# An antibody Fv against a lipocalin-like protein from Enterovirga

A tryptophan sits on a loop of our target, a lipocalin-like protein from Enterovirga, near aromatic-rich strands and a second loop bearing acidic side chains. Our binder is an antibody Fv. Its structures, and the binding verdicts drawn from them, are computed rather than measured.

Target: MANHDLADHDLTGIWQGLYSYEGIGPHVGFTATLLETGGALYGMTHEREPWAGSSDLEASLSGLRSGQAVVFTKAYSVQDEAHPPIAYDGTVSADGTEIEGTWMLSTLHRETMSGRFLMSRPERRAVERERALAERR

Starting Fv: VH: EVQLVESGGGLVQPGGSLRLSCAASGFTLSSFIMHWVRQSPGKGLEWVARIRPRKDDTRYADSVKGRFTISADTSKNTAYLQMNSLRAEDTAIYYCSRQGHVHIGGLPYWGQGTLVTVSS VL: DIQMTQSPILLSASVGDRVTITCRASQDVDSYLAWYQQRTNGSPRLLIYSAAVLLSGVPSRFSGSRSGTDFTLTISSLQPEDIADYYCQQYRSEPLTFGAGTKVEIK

Folding the sequences together gives this model.
Amino acid sequence: MANHDLADHDLTGIWQGLYSYEGIGPHVGFTATLLETGGALYGMTHEREPWAGSSDLEASLSGLRSGQAVVFTKAYSVQDEAHPPIAYDGTVSADGTEIEGTWMLSTLHRETMSGRFLMSRPERRAVERERALAERR
Amino acid sequence: EVQLVESGGGLVQPGGSLRLSCAASGFTLSSFIMHWVRQSPGKGLEWVARIRPRKDDTRYADSVKGRFTISADTSKNTAYLQMNSLRAEDTAIYYCSRQGHVHIGGLPYWGQGTLVTVSS
Amino acid sequence: DIQMTQSPILLSASVGDRVTITCRASQDVDSYLAWYQQRTNGSPRLLIYSAAVLLSGVPSRFSGSRSGTDFTLTISSLQPEDIADYYCQQYRSEPLTFGAGTKVEIK
């Protein structure tokens, strides 16, 4: 594992995400805004409830990064029994443009669910070079 | 141990009224969308109504609008279906059902049903 | 309203057979489609949601699939305990609507 490359890629920024059910089922999109500081990871997400009468769901993220590993919890702003927190366990790609892994939830009724997720963004260094060029003008 | 128990069904004349109850245990009713679904030989399974109890947000099938009212009493952990101006076509087994958690779709919890017969 | 057209109405098969029940939505429901089993004198039991996701505790011989607005429930090897009525149900939009049902029996 090339830890120095992964540790150099700050995860702060806007990410486009997808999650799915374990090995089957549809992909559901979300957006995430992340802030990384000192190994801590914070953020917020936005997604649309997938059934009739759809409503938007907002959540906070909090967790940790160690090298290429990230672990965070998603807690919906509607904090009730129907919206348990969701655990995310993922790996940052070598170029810092993807995070992928698993999500899992457990209900108070011992129901469990899990699946996969992928988050992606444009390469950060390319964005920084473009901004630097624009600012010289 | 999620349980839903319907009660209040029975024989009623056309034009009459009946109130169904759905007593919930093993979960906090106000956290979940609750539904009434009925089943008859002529129409099969037919969605009737649902409520988001925390928001007091209700929706009804066109066939029952203006005649039926869904409600919830969070202090009793119980949902209700008030049925007025009953008609023969309302004859059915009435189920209450709880919608799933986030990411769990469909209607995973159902009661055993209560029979409503509307007949002269 | 979204109509769910389910076929066949009656399905007779032998123990061990692969059986398939189909359901067509009158308009796009994405993957917001559920399958229920109902045994004689029982309540509906959720088997599958999101077109293909098995509810915990449902035997793995059950599976679901989607192609556009066409959905299938498959039992890979029919067992005697699978004698029941089966219903599809869309939950993309209100009113929630069900198929007319398929009665499955062992011949």

Numbering runs sequentially along each chain. Each variant is compared with the parent, meaning the best design so far.

## The heavy-chain loops

What does heavy-chain F32Q, in CDR-H1, do?

Result: The swap is predicted to be severely damaging. Phe32 rests against the target's Glu81 and Ala82, whereas the glutamine variant cannot be placed with confidence. Losing a broad, flat ring may undermine this patch, but there are no reliable new contacts to inspect.

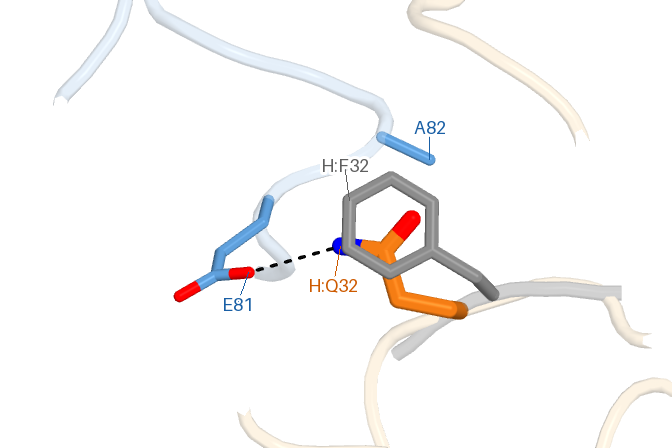
Heavy-chain F32Q beside Glu81 and Ala82, with the old side chain gray, the new one orange and target residues blue. Here and below, any dashes link polar atoms that lie close in one sampled model; a bond that most other predictions lack is treated as absent in the text.

What about its neighbor, with heavy-chain I33V?

Result: It is predicted to be tolerated, and the parent stays. Ile33 only grazes the target's Trp51. The shorter valine makes no consistent contact, while heavy-chain Leu107 picks up that tryptophan.

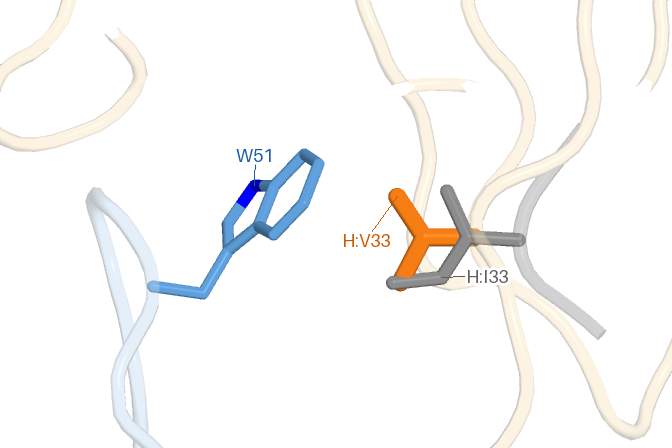
Heavy-chain I33V near the target's Trp51.

How does heavy-chain G100M fare in CDR-H3?

Result: This variant is computed to be unfavorable and is dropped. Gly100 has no steady partner, and methionine reaches the target's Glu111. However, heavy-chain His103 loses the target's Trp103, and light-chain Val53 loses the target's Tyr21. The added bulk may shift the loop.

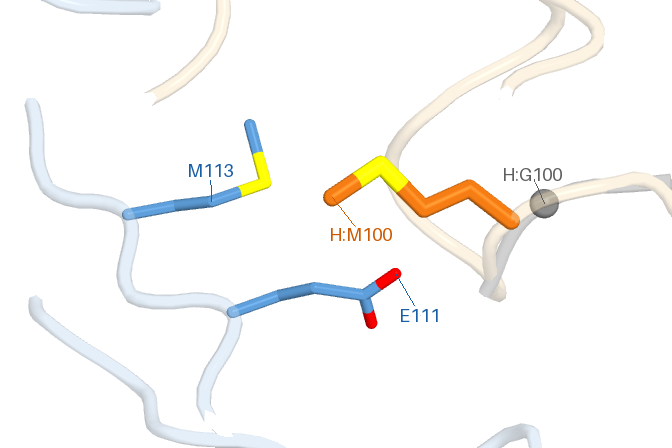
Heavy-chain G100M with the target's Glu111 and Met113.

## The light-chain rim

Does light-chain S93I, in CDR-L3, make a difference?

Result: Predicted binding is essentially unchanged, so we keep serine. Either residue merely brushes the target's Ala52, leaving a hydrophobic side chain little to cover.

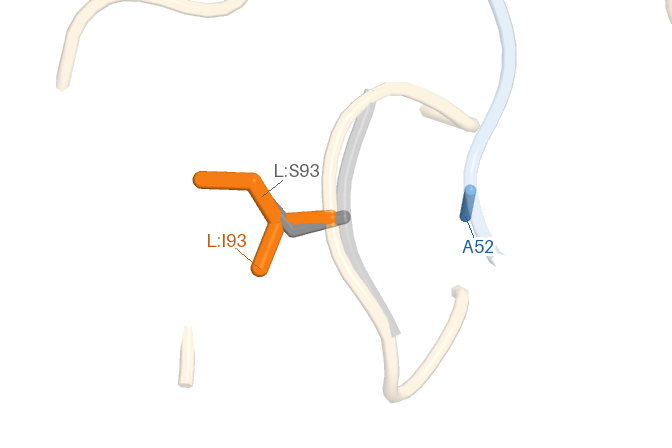
Light-chain S93I near the target's Ala52, with the old binder laid onto the new pose.

And light-chain S31R, in CDR-L1?

Result: The swap is computed to be neutral and is not kept. Serine lies against the target's Pro26, while arginine meets its His27. Light-chain Arg92 gains a hydrogen bond to the target's Pro50 backbone, but heavy-chain Ser31 loses the target's Glu81, so the exchanges may cancel.

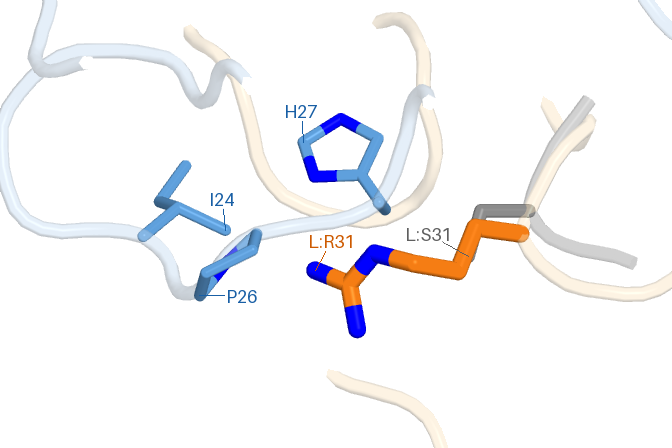
Light-chain S31R with the target's Ile24, Pro26 and His27.

## CDR-H3 and CDR-H1

What happens with heavy-chain I104L, in CDR-H3?

Result: It is predicted to boost binding, and this variant becomes the parent. Both isomers contact the target's Met113, a natural hydrophobic partner, and light-chain Tyr32 gains the target's Pro26 and Trp51. Leucine branches farther from the backbone, which may let the interface settle more snugly.

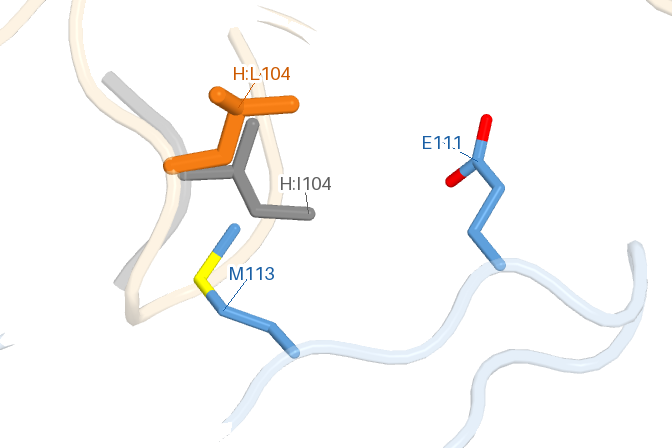
Heavy-chain I104L with the target's Glu111 and Met113.

What if we combine heavy-chain F32L with heavy-chain G105S, in CDR-H3?

Result: The pair is predicted to destabilize the complex greatly and is discarded. Leu32 retains the target's Glu81 and Ala82, and Ser105 only skims its Pro50 and Trp51. Yet hydrogen bonds vanish from heavy-chain Gly26 to the target's His109, and from heavy-chain Thr28 to its Glu81. CDR-H1 may have shifted, though we cannot blame either swap alone.

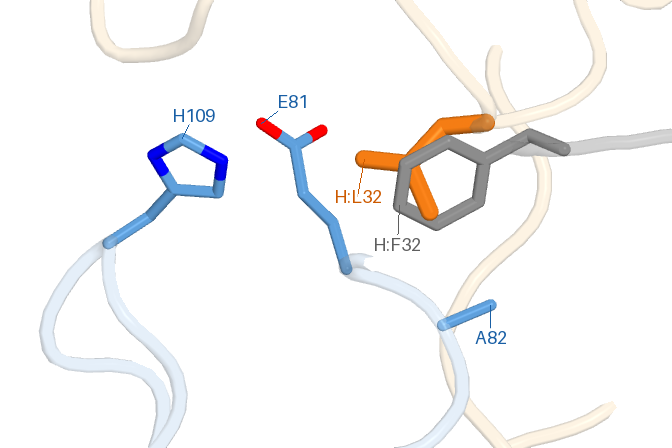
Heavy-chain F32L with the target's Glu81, Ala82 and His109.

Where does heavy-chain S31Q, in CDR-H1, leave us?

Result: It is predicted to be tolerated, without displacing the parent. Glutamine keeps serine's contacts with the target's Asp80 and Glu81 and adds a hydrogen bond to the Glu81 backbone. Meanwhile, heavy-chain His103 loses its backbone bond to the target's Tyr21, perhaps offsetting the gain.

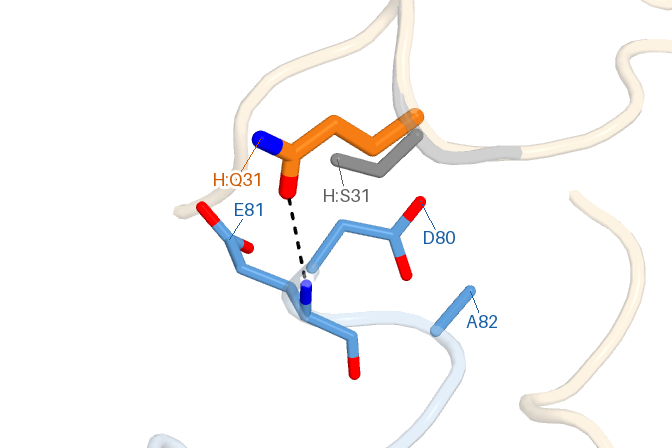
Heavy-chain S31Q with the target's Asp80, Glu81 and Ala82.

Back in CDR-H3, what does heavy-chain L104P do?

Result: Proline is predicted to diminish binding, so leucine stays. The side chain trades the target's Met113 for its Trp51, and heavy-chain His101 loses Met113 as well. Proline's short ring and restricted backbone probably leave that methionine poorly covered.

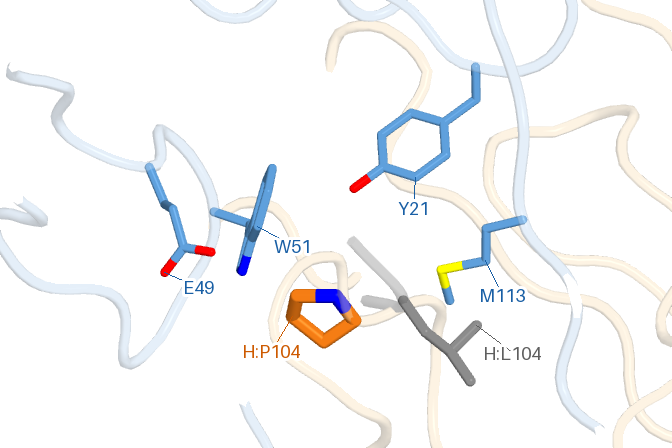
Heavy-chain L104P with the target's Tyr21, Glu49, Trp51 and Met113.

Does heavy-chain G26A, in CDR-H1, matter?

Result: Its computed effect is negligible, and glycine remains. The hydrogen bond to the target's His109 comes from the backbone, so alanine makes it too.

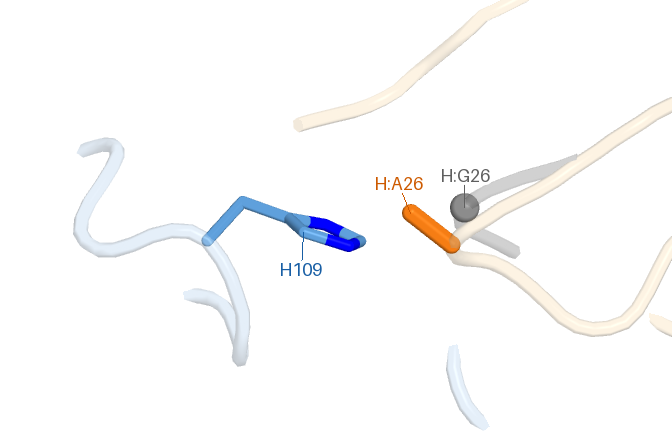
Heavy-chain G26A beside the target's His109.

## CDR-L3 and the acidic loop

How does light-chain Y91M, in CDR-L3, turn out?

Result: The swap is predicted to be tolerated but is not adopted. Methionine gives up tyrosine's contact with the target's Trp51 while preserving the backbone hydrogen bond to its Ala52. Heavy-chain Val102 gains a backbone bond to that tryptophan, which may compensate.

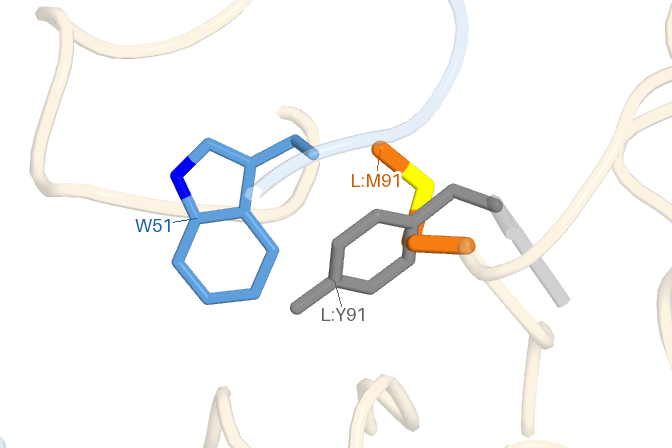
Light-chain Y91M near the target's Trp51.

What do heavy-chain S31D and F32L do together?

Result: The combination is computed to be strongly unfavorable, and the parent stands. Asp31 puts negative charge beside the target's Asp80. Positions 31 and 32 both lose the target's Glu81, as does the side-chain hydrogen bond from heavy-chain Thr28. Repulsion and loss of the ring are both plausible causes, and this variant cannot separate them.

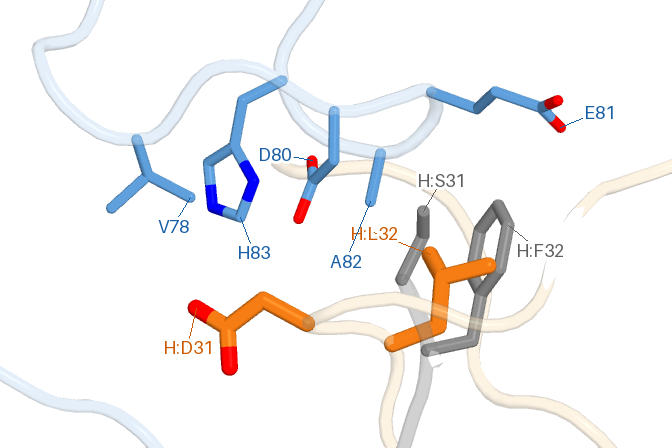
Heavy-chain S31D and F32L with the target's Val78, Asp80, Glu81, Ala82 and His83.

## The aromatic strands and nearby loops

What follows from heavy-chain H103K, in CDR-H3?

Result: Lysine is predicted to be advantageous and enters the parent. Like histidine, it hydrogen-bonds to the target's Tyr19, makes a backbone bond to its Tyr21, and nestles against its Ile86, Trp103 and Leu105. The only new feature is a like charge nearby, the target's Lys74, so these contacts do not explain the gain.

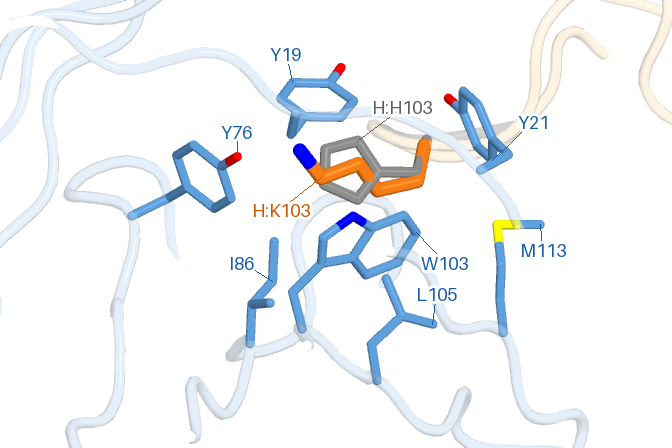
Heavy-chain H103K with the target's Tyr19, Tyr21, Tyr76, Ile86, Trp103, Leu105 and Met113.

What about light-chain Y32V, in CDR-L1, together with light-chain Y49F, in the framework?

Result: The pair is predicted to stabilize the complex, and both swaps are carried forward. Val32 keeps the target's Pro50 and adds its Trp51, while Phe49 keeps its Tyr21 and adds its Met113. Hydroxyl-free side chains may suit these largely nonpolar partners, but neither swap can claim the credit alone.

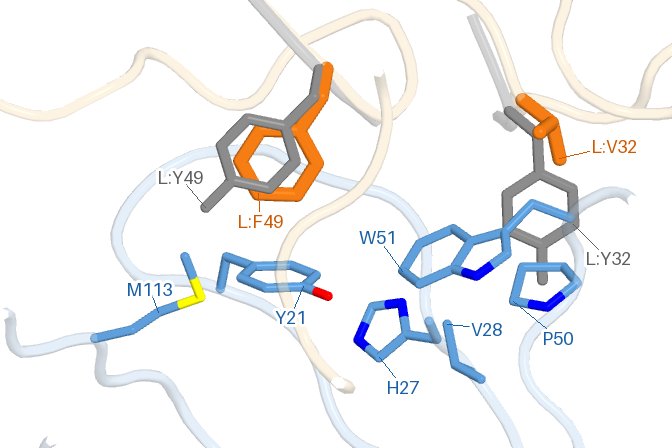
Light-chain Y32V and Y49F with the target's Tyr21, His27, Val28, Pro50, Trp51 and Met113.

How does light-chain V53W, in CDR-L2, fare alongside light-chain R92N, in CDR-L3?

Result: Together they are predicted to diminish binding and are set aside. Valine touches the target's Tyr21, while tryptophan also spreads over its Ser20, Ile24, Gly25 and Pro26. Asn92 keeps the backbone bond to the target's Ala52 but lacks arginine's bond to its Pro50 backbone. Crowding or the missing bond could be responsible, and wider contact does not guarantee a better prediction.

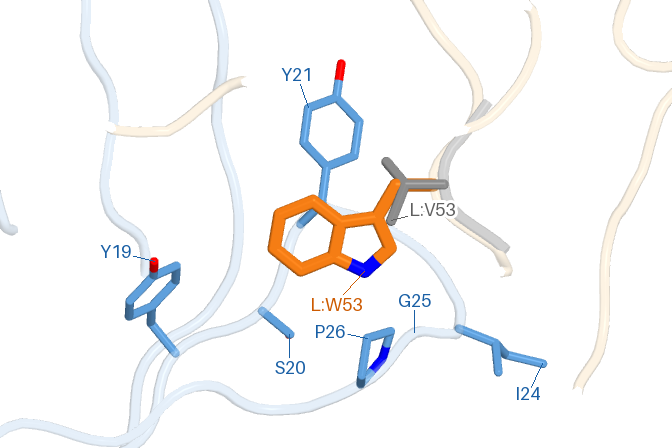
Light-chain V53W with the target's Tyr19, Ser20, Tyr21, Ile24, Gly25 and Pro26.

## The whole complex

The best design carries heavy-chain H103K and I104L with light-chain Y32V and Y49F. It is predicted to bind far better than the starting Fv, with a confidently modelled interface.

Best design: VH: EVQLVESGGGLVQPGGSLRLSCAASGFTLSSFIMHWVRQSPGKGLEWVARIRPRKDDTRYADSVKGRFTISADTSKNTAYLQMNSLRAEDTAIYYCSRQGHVKLGGLPYWGQGTLVTVSS VL: DIQMTQSPILLSASVGDRVTITCRASQDVDSVLAWYQQRTNGSPRLLIFSAAVLLSGVPSRFSGSRSGTDFTLTISSLQPEDIADYYCQQYRSEPLTFGAGTKVEIK

In this model, heavy-chain Lys103 also hydrogen-bonds to the target's Tyr76 and forms salt bridges with its Glu47 and Glu49. Those acids may explain why lysine suits the position despite the target's Lys74.

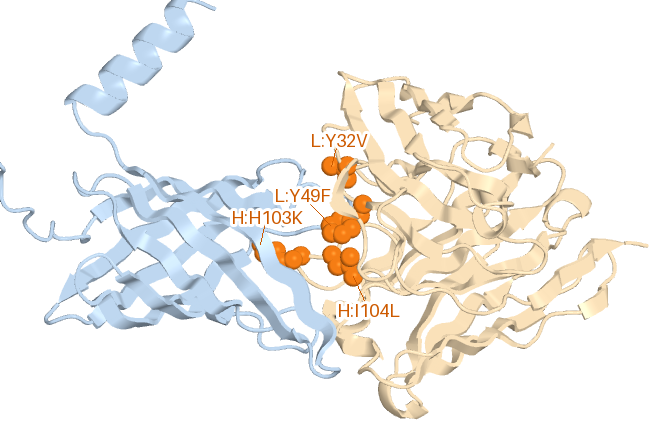
The final complex, with the target pale blue, the binder pale orange and side chains that differ from the start as orange spheres.

## What the target wants

In CDR-H3, the predictions favor lysine at heavy-chain 103, whose long stem and charged tip can serve both the target's aromatics and its glutamates. Next door at 104, they favor leucine against the target's Met113.

At the acidic loop, they favor keeping heavy-chain Phe32, since every variant replacing it fares far worse. Heavy-chain Thr28 hydrogen-bonds to the target's Glu81 there, and heavy-chain Arg54 pairs with its Asp80. On the light chain, they favor nonpolar Val32 and Phe49 as a pair, covering the target's Pro50, Trp51, Tyr21 and Met113.

The predictions argue against methionine at heavy-chain 100 and proline at 104. More tentatively, because these swaps come with others, they discourage an acid at heavy-chain 31, serine at heavy-chain 105, and light-chain Trp53 with Asn92.